# Substitutions in an antibody Fv against a bacterial ThiamineS protein

The starting design was an antibody Fv modelled against a bacterial ThiamineS protein, with its heavy chain covering a hydrophobic patch and its light chain lying along an adjacent loop. All structures and outcomes came from computational prediction, and no binding was measured.

Target sequence: MVQITVKLFATLRNNRFKVDIREYPEGTTVLQVAEDLEIPEEELAITMVNGILLDVKHVLQDGDTLALFPPVGGG

Starting design: VH: QITLKESGPTLVKPTQTLTLTCTFSGFSDDTGLIYISWIRQPPGKALEWLALILSEEMDVNNPSLKSRLTVTKDTSKNQVVLTMTNMDPVDTATYYCARLLGSLYFGYWGQGTLVTVSS VL: DIQMTQSPSSLSTSVGDRVTITCRASQGISNSLAWYQQKPGKAPKLLIYEASKLQSGVASRFSGSGSGTDFTFTISSLQPEDVATYFCQQYYVSPLTFGQGTKLEIK

The two are predicted to dock like this:
């Protein structure tokens, strides 16, 4: 199991949380964490692990901090 | 309408600290999302991404410049500020602030400000 | 870091001609690629995102294709107002990186 600090921003917090520490199997990806949180992929615009912007296929490691951001709203 | 405008000095001497301000309008701040980036372009060269301010809580800096860059936000003034230490003639460039559109690409740009670093 | 290599570096052609510019990423970036137009003394203008999607308000003569490492930008029929520098940008992973551009001129 890996322990991940998950941070959600803006509308992703609705009916969820701002920050939570969660456990997942080794080999869990960013996308799989989003699926566990019931966040549709179209609501993920920006994903960040340990201050690095990267793809949803990234495999998380123990102690990682994951930040998820929704799409930019139009004007 | 979303607008962005860069302001600050146009001439700095080597070793000095550059401070540039991006003043923005036309989007709601009630979500806590900012999505403004600093990007520079040396004359005749490629654009270089400097930093991205995602929210009041999170920003990302280009690691090649991380030790020299600080970004701050003043939401009461609708401003994002870039501070860059130890300026050198190679840092001469047009500096832009830009806002994300959809994902990590930039649909809204300021007019840019040329900063010359010269003795 | 992901390097973006454009070719050609410059191109001179006639009004009405088809223009093709390529962009190659040093590693796979899926479709996380944007194309910009920049005229002298102006900020860049976003033309294409997700490799092939046309930004709102952009003329239909502009198009893009590709995925992975090899991307193509096309102007189907060059117009006088298309004189500019065109460049790609990857947004797959930080740092965000840009191609050095292709300067397009009319003969």
């Amino acid at each position: 199991m890996v322990q991940i600090t998950v941070k959600l921003f803006a509308t992703l917090r609705n009916n969820r949380f701002k920050v939570d520490i969660r456990e997942y199997p080794e080999g869990t990806t960013v996308l799989q964490v989003a699926e566990d949180l019931e966040i549709p992929e179209e609501e993920l615009a920006i994903t960040m692990v340990n201050g690095i912007l990267l793809d949803v296929k990234h495999v998380l490691q123990d102690g990682d901090t994951l930040a998820l951001f929704p799409p930019v709203g139009g004007g | 309408q979303i607008t962005l405008k860069e302001s600050g000095p146009t001439l700095v001497k080597p070793t000095q600290t550059l401070t540039l301000t991006c003043t923005f309008s036309g989007f709601s701040d009630d979500t806590g999302l900012i999505y403004i980036s600093w990007i520079r372009q040396p004359p005749g060269k490629a654009l270089e991404w400097l930093a991205l301010i995602l929210s009041e809580e999170m920003d990302v800096n280009n690691p090649s410049l991380k030790s020299r860059l600080t970004v701050t936000k003043d939401t009461s003034k609708n401003q994002v500020v870039l501070t860059m230490t130890n300026m050198d003639p190679v840092d001469t460039a047009t500096y832009y602030c830009a806002r994300l559109l959809g994902s990590l690409y930039f649909g809204y740009w300021g007019q840019g400000t040329l900063v010359t670093v010269s003795s | 870091d992901i390097q973006m290599t454009q070719s050609p570096s410059s191109l001179s052609t006639s009004v009405g001609d088809r223009v093709t510019i390529t962009c190659r990423a040093s590693q796979g970036i899926s479709n996380s690629l944007a194309w910009y137009q920049q005229k002298p003394g102006k900020a860049p203008k976003l033309l294409i995102y997700e490799a092939s999607k046309l930004q709102s308000g952009v003329a239909s003569r502009f198009s893009g294709s590709g995925s992975g490492t090899d991307f193509t930008f096309t102007i189907s029929s060059l117009q006088p107002e298309d004189v500019a520098t065109y460049f790609c940008q990857q947004y797959y992973v930080s740092p965000l990186t840009f191609g050095q551009g292709t300067k397009l001129e009319i003969k």

Residues were numbered sequentially along each chain. Heavy Leu33, Tyr35, Leu54, Met58, Val60 and Leu104 covered the patch, which included target Phe9, Ile46, Met48, Leu53 and Phe69. Heavy Glu57 formed a salt bridge with target Arg13, while light residues 92–94 met the target loop from Leu53 to Asp55. Each step was made from, and compared with, the best design so far, called the parent.

## Step 1: heavy Leu33Ile and Leu52Lys

Heavy Leu33Ile in CDR-H1 with Leu52Lys in CDR-H2 ranked worse than the parent. The isoleucine met target Phe9 instead of Ala10 and Pro70, and the lysine found no lasting partner. Nearby heavy Tyr35 lost its hydrogen bond and its packing against target Ile46 and Phe69, which may explain the decline.

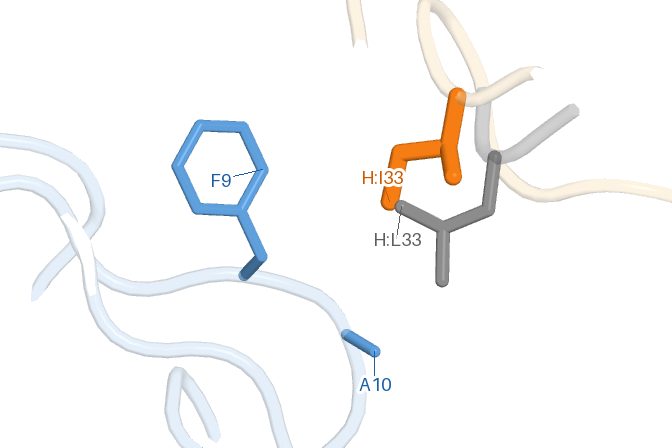
Heavy Leu33Ile near target Phe9 and Ala10, with the old binder overlaid on the new pose (old side chain gray, new orange, target blue). Dashes in these pictures mark polar contacts in a single prediction; the text goes by what most predictions agree on, which may be fewer bonds.

## Step 2: heavy Tyr35His and Leu52Glu

Combining heavy Tyr35His and Leu52Glu gave a far worse ranking. Histidine preserved the tyrosine's contacts, but the glutamate lay against hydrophobic target Leu53, and heavy Glu57 lost its salt bridge. Placing a charge in nonpolar surroundings was a plausible cost.

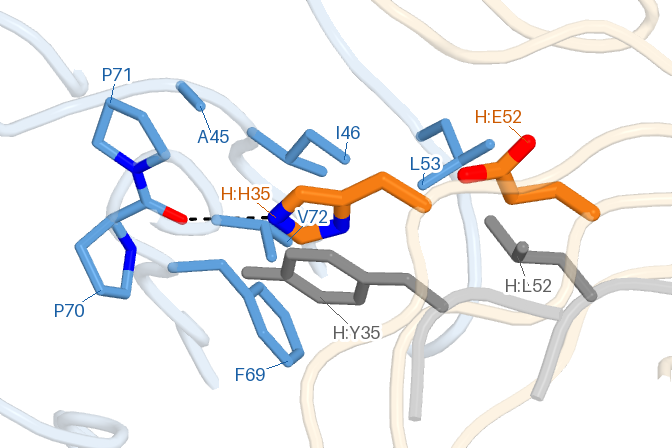
Heavy Tyr35His and Leu52Glu with target Ile46, Leu53, Phe69 and Pro70.

## Step 3: heavy Gly102Leu and light Tyr92Arg

The design carrying heavy Gly102Leu in CDR-H3 and light Tyr92Arg in CDR-L3 ranked worse. The arginine added a salt bridge with target Asp55, whereas the leucine only grazed target Leu44 and Ala45. Losing the glycine's flexibility or the aromatic ring may have outweighed the new charge pair.

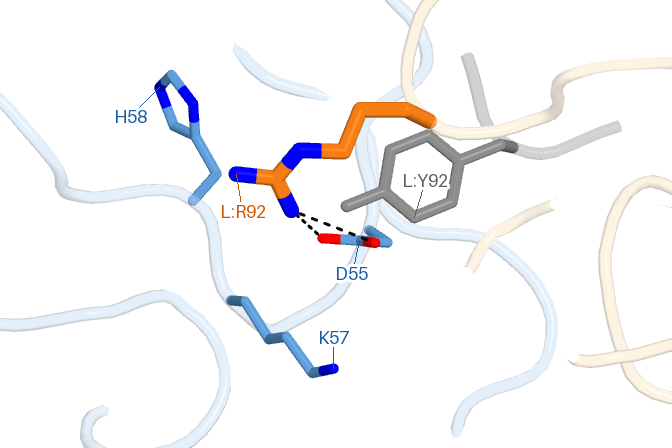
Light Tyr92Arg with target Asp55, Lys57 and His58.

## Step 4: heavy Tyr35Arg and Ser103Thr

With heavy Tyr35Arg and Ser103Thr, the Fv ranked far worse. Arginine kept the hydrogen bond to the target Pro70 backbone but lost target Phe69, and its charge probably suited this hydrophobic surface poorly. In CDR-H3, threonine rested against target Ala45 without the serine's hydrogen bond to that backbone.

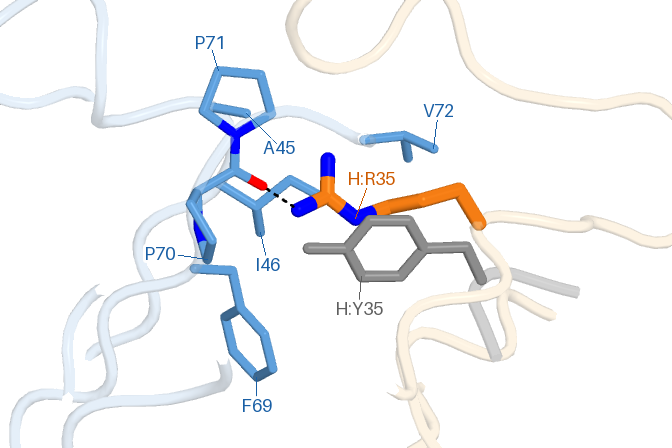
Heavy Tyr35Arg with target Ile46, Phe69, Pro70 and Val72.

## Step 5: heavy Leu101Val and light Ser94Gly

Heavy Leu101Val with light Ser94Gly ranked better, and both were carried forward. The CDR-H3 valine, like the leucine, only brushed target Val72. The CDR-L3 glycine gave up the serine's side-chain contacts with target Leu53 but kept the hydrogen bond between their backbones, and heavy Trp49 in the framework gained contact with that leucine. Removing the side chain may have allowed a closer fit, although neither substitution was tested alone.

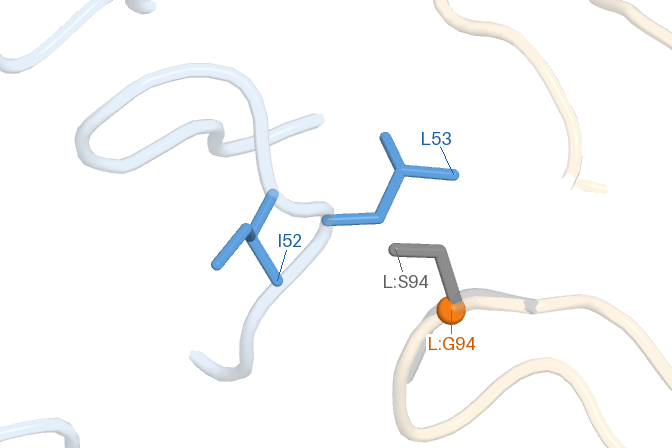
Light Ser94Gly beside target Ile52 and Leu53.

## Step 6: heavy Ser103Arg and light Leu96Trp

Against the new parent, heavy Ser103Arg with light Leu96Trp ranked far worse. Arginine traded the hydrogen bond to target Ala45 for wider packing and a salt bridge with target Glu41, while the CDR-L3 tryptophan pressed against target Leu53. The pose shifted, perhaps to accommodate the bulk. Heavy Glu57 lost target Phe9 and Arg13, and heavy Gly102 lost its backbone hydrogen bond with target Val72.

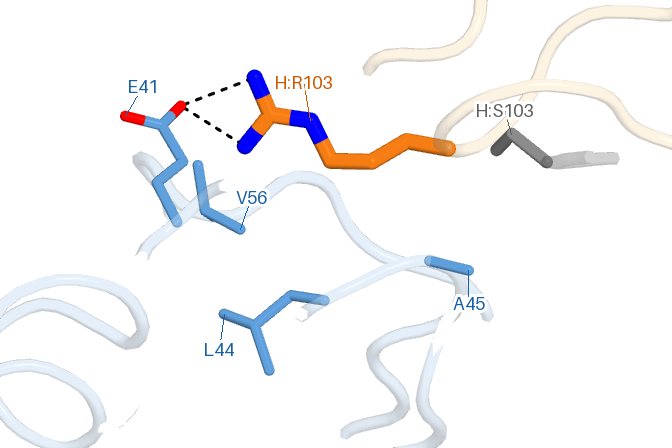
Heavy Ser103Arg with target Glu41, Leu44, Ala45 and Val56.

## Step 7: heavy Ser103Asp and Leu104Thr

The adjacent CDR-H3 substitutions heavy Ser103Asp and Leu104Thr together ranked far worse. Aspartate, normally unable to donate a hydrogen bond from its side chain, lost the bond to target Ala45. The shorter threonine reached target Ile46 but no longer Leu53, so both a polar anchor and some hydrophobic cover disappeared.

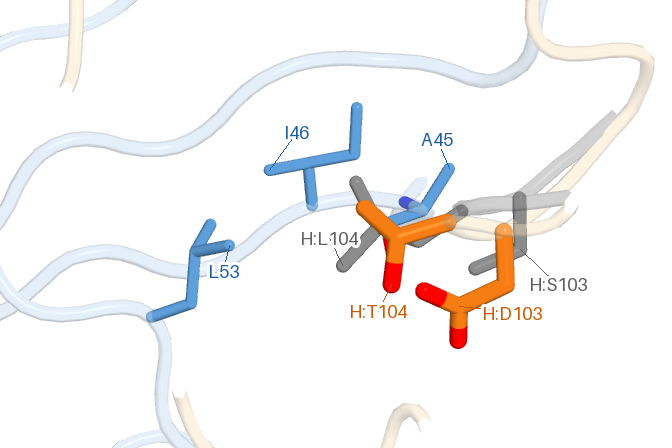
Heavy Leu104Thr and Ser103Asp with target Ala45, Ile46 and Leu53.

## Step 8: heavy Leu104Phe and light Val93Trp

A far worse ranking followed heavy Leu104Phe and light Val93Trp. Phenylalanine still met target Ile46 and Leu53, and tryptophan still met target Leu54. The unchanged partners did not explain the drop, though the larger rings may have fitted poorly.

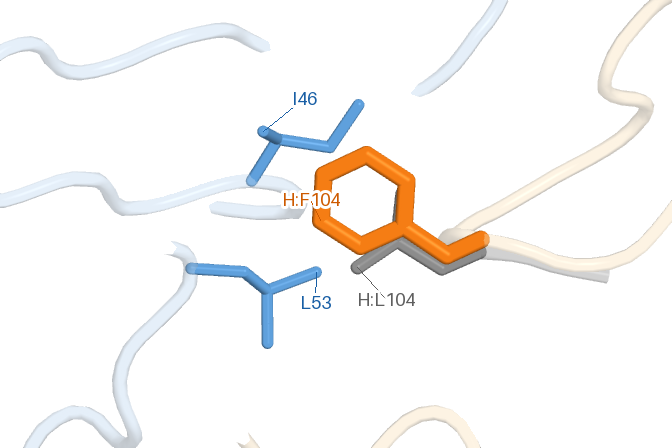
Heavy Leu104Phe with target Ile46 and Leu53.

## Step 9: heavy Leu54Trp and Val60Phe

Introducing heavy Leu54Trp and Val60Phe into CDR-H2 made the design rank far worse. Tryptophan retained target Ile46 and Phe69, and phenylalanine reached target Met48 as well as Leu53. However, heavy Leu33 lost target Pro70, and heavy Tyr35 lost both target Phe69 and its hydrogen bond, suggesting that the added bulk displaced CDR-H1.

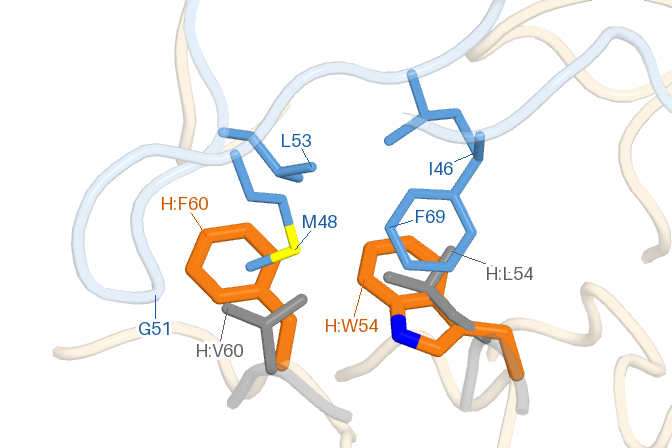
Heavy Leu54Trp and Val60Phe with target Ile46, Met48, Leu53 and Phe69.

## Step 10: heavy Asp29Asn and Met58Glu

The variant with heavy Asp29Asn and Met58Glu ranked better and became the parent. Heavy position 29 in CDR-H1 made no persistent target contact in either form. The CDR-H2 glutamate stayed against target Phe9 and Phe69 and added a salt bridge with target Lys7, while heavy Leu54 took over the contact with target Met48. Pairing charges while preserving packing was the likelier source of the gain, but it was not isolated.

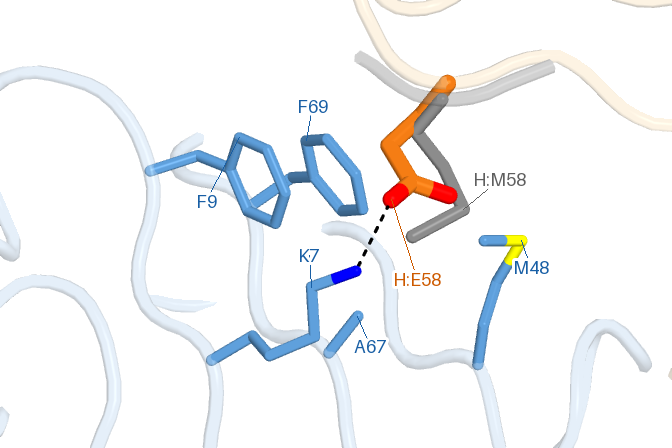
Heavy Met58Glu with target Lys7, Phe9, Met48 and Phe69.

## Step 11: heavy Asp59Lys and light Val93Ile

Heavy Asp59Lys with light Val93Ile ranked worse than this parent. Heavy position 59 in CDR-H2 had no stable target partner before or after, and isoleucine met target Leu54 as valine had. The contacts left the result unexplained.

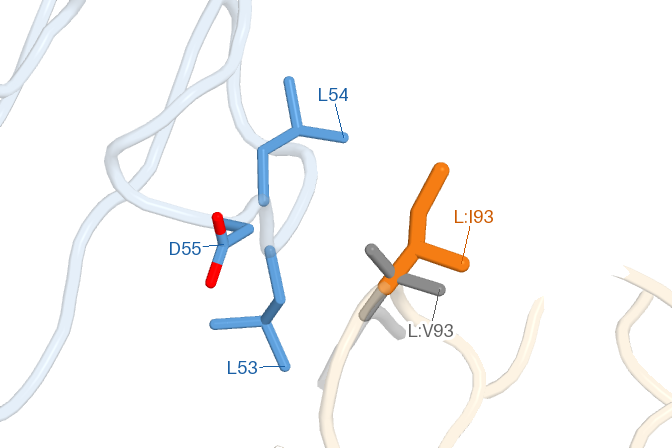
Light Val93Ile beside target Leu53, Leu54 and Asp55.

## Step 12: heavy Val60Ala and light Val93Ile

Pairing heavy Val60Ala with light Val93Ile left the ranking essentially unchanged, and the parent was retained. Alanine kept target Leu53 but lost Met48, while isoleucine again met target Leu54. Tolerance of the isoleucine here hinted that the charge reversal had been the liability in step 11.

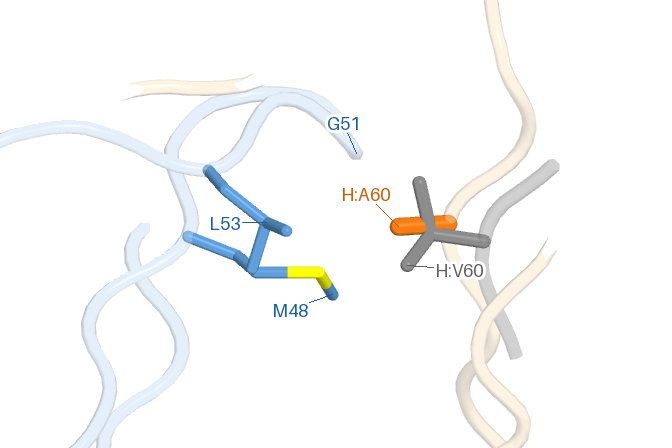
Heavy Val60Ala with target Met48, Gly51 and Leu53.

## Step 13: heavy Leu54Ile and Ser103Arg

With heavy Leu54Ile and Ser103Arg, the design ranked worse. Isoleucine kept the leucine's partners, and arginine again bridged to target Glu41 in place of the hydrogen bond to Ala45. Losses elsewhere probably outweighed that bridge: heavy Glu58 no longer paired with target Lys7, heavy Tyr35 left target Phe69, and heavy Gly102 lost its bond to target Val72.

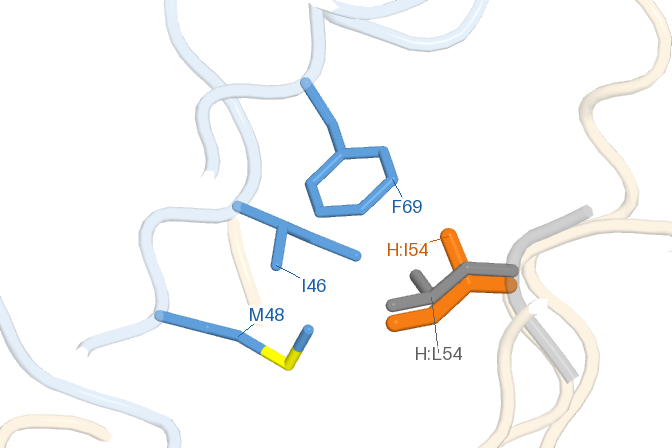
Heavy Leu54Ile with target Ile46, Met48 and Phe69.

## Step 14: heavy Tyr35Leu and Gly102Trp

Heavy Tyr35Leu and Gly102Trp together ranked worse. Leucine, shorter and lacking a hydroxyl, retained only target Val72, giving up Ile46, Phe69 and the hydrogen bond to Pro70. Tryptophan lay against target Pro71 but lost the glycine's backbone bond to target Val72, apparently a poor exchange.

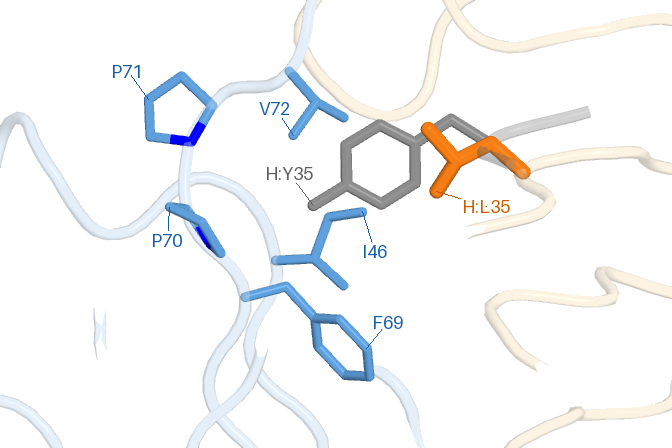
Heavy Tyr35Leu with target Ile46, Phe69, Pro70 and Val72.

## Step 15: heavy Tyr35Leu and Glu58Phe

The combination of heavy Tyr35Leu and Glu58Phe ranked worse. Leucine again reached only target Val72. Phenylalanine covered target Met48, Ala67 and Phe69 but could not pair with Lys7, and heavy Trp49 and Val60 lost target Leu53. Gains elsewhere, including a hydrogen bond from heavy Arg99 to the target Gly73 backbone, evidently did not compensate.

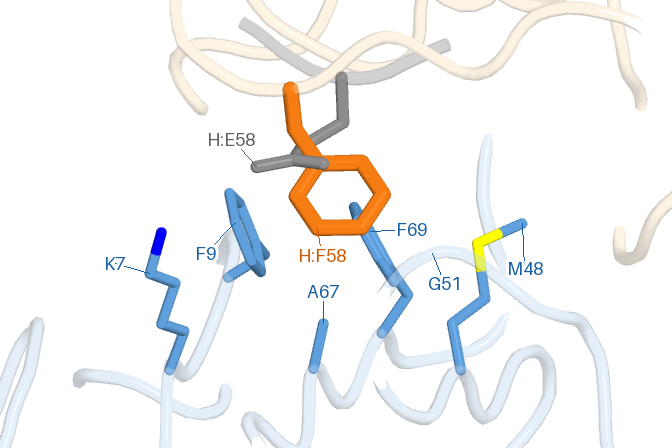
Heavy Glu58Phe with target Lys7, Met48, Ala67 and Phe69.

## The final design and the target's preferences

The best design was that of step 10, carrying heavy Asp29Asn, Met58Glu and Leu101Val and light Ser94Gly. It ranked better than the start, and its interface was predicted with confidence.

Final design: VH: QITLKESGPTLVKPTQTLTLTCTFSGFSNDTGLIYISWIRQPPGKALEWLALILSEEEDVNNPSLKSRLTVTKDTSKNQVVLTMTNMDPVDTATYYCARLVGSLYFGYWGQGTLVTVSS VL: DIQMTQSPSSLSTSVGDRVTITCRASQGISNSLAWYQQKPGKAPKLLIYEASKLQSGVASRFSGSGSGTDFTFTISSLQPEDVATYFCQQYYVGPLTFGQGTKLEIK

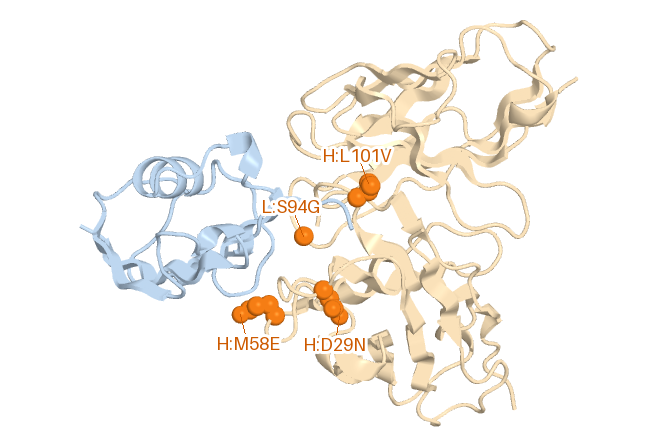
The final complex, with the target pale blue, the binder pale orange and the side chains that differ from the start as orange spheres.

The predictions favored moderately sized aliphatic residues at heavy positions 33, 54 and 104, covering target Ile46, Met48, Leu53, Phe69 and Pro70, with valine or alanine at heavy 60. Tyrosine was preferred at heavy 35, where it combined packing with a hydrogen bond. Small residues, namely heavy Gly102, heavy Ser103 and light Gly94, bonded to the target backbone. Around the patch, heavy Glu57 and Glu58 paired with target Arg13 and Lys7, and light Tyr92 and Val93 met target Asp55 and Leu54.

Because substitutions came in pairs, the liabilities of single positions remained inferences. The predictions disfavored designs with a charge at heavy 52, a replacement for heavy Tyr35, Gly102 or Ser103, or large rings at heavy 54, 60 and 104 or light 93 and 96. A new salt bridge accompanied a better ranking only where the surrounding packing and backbone hydrogen bonds survived.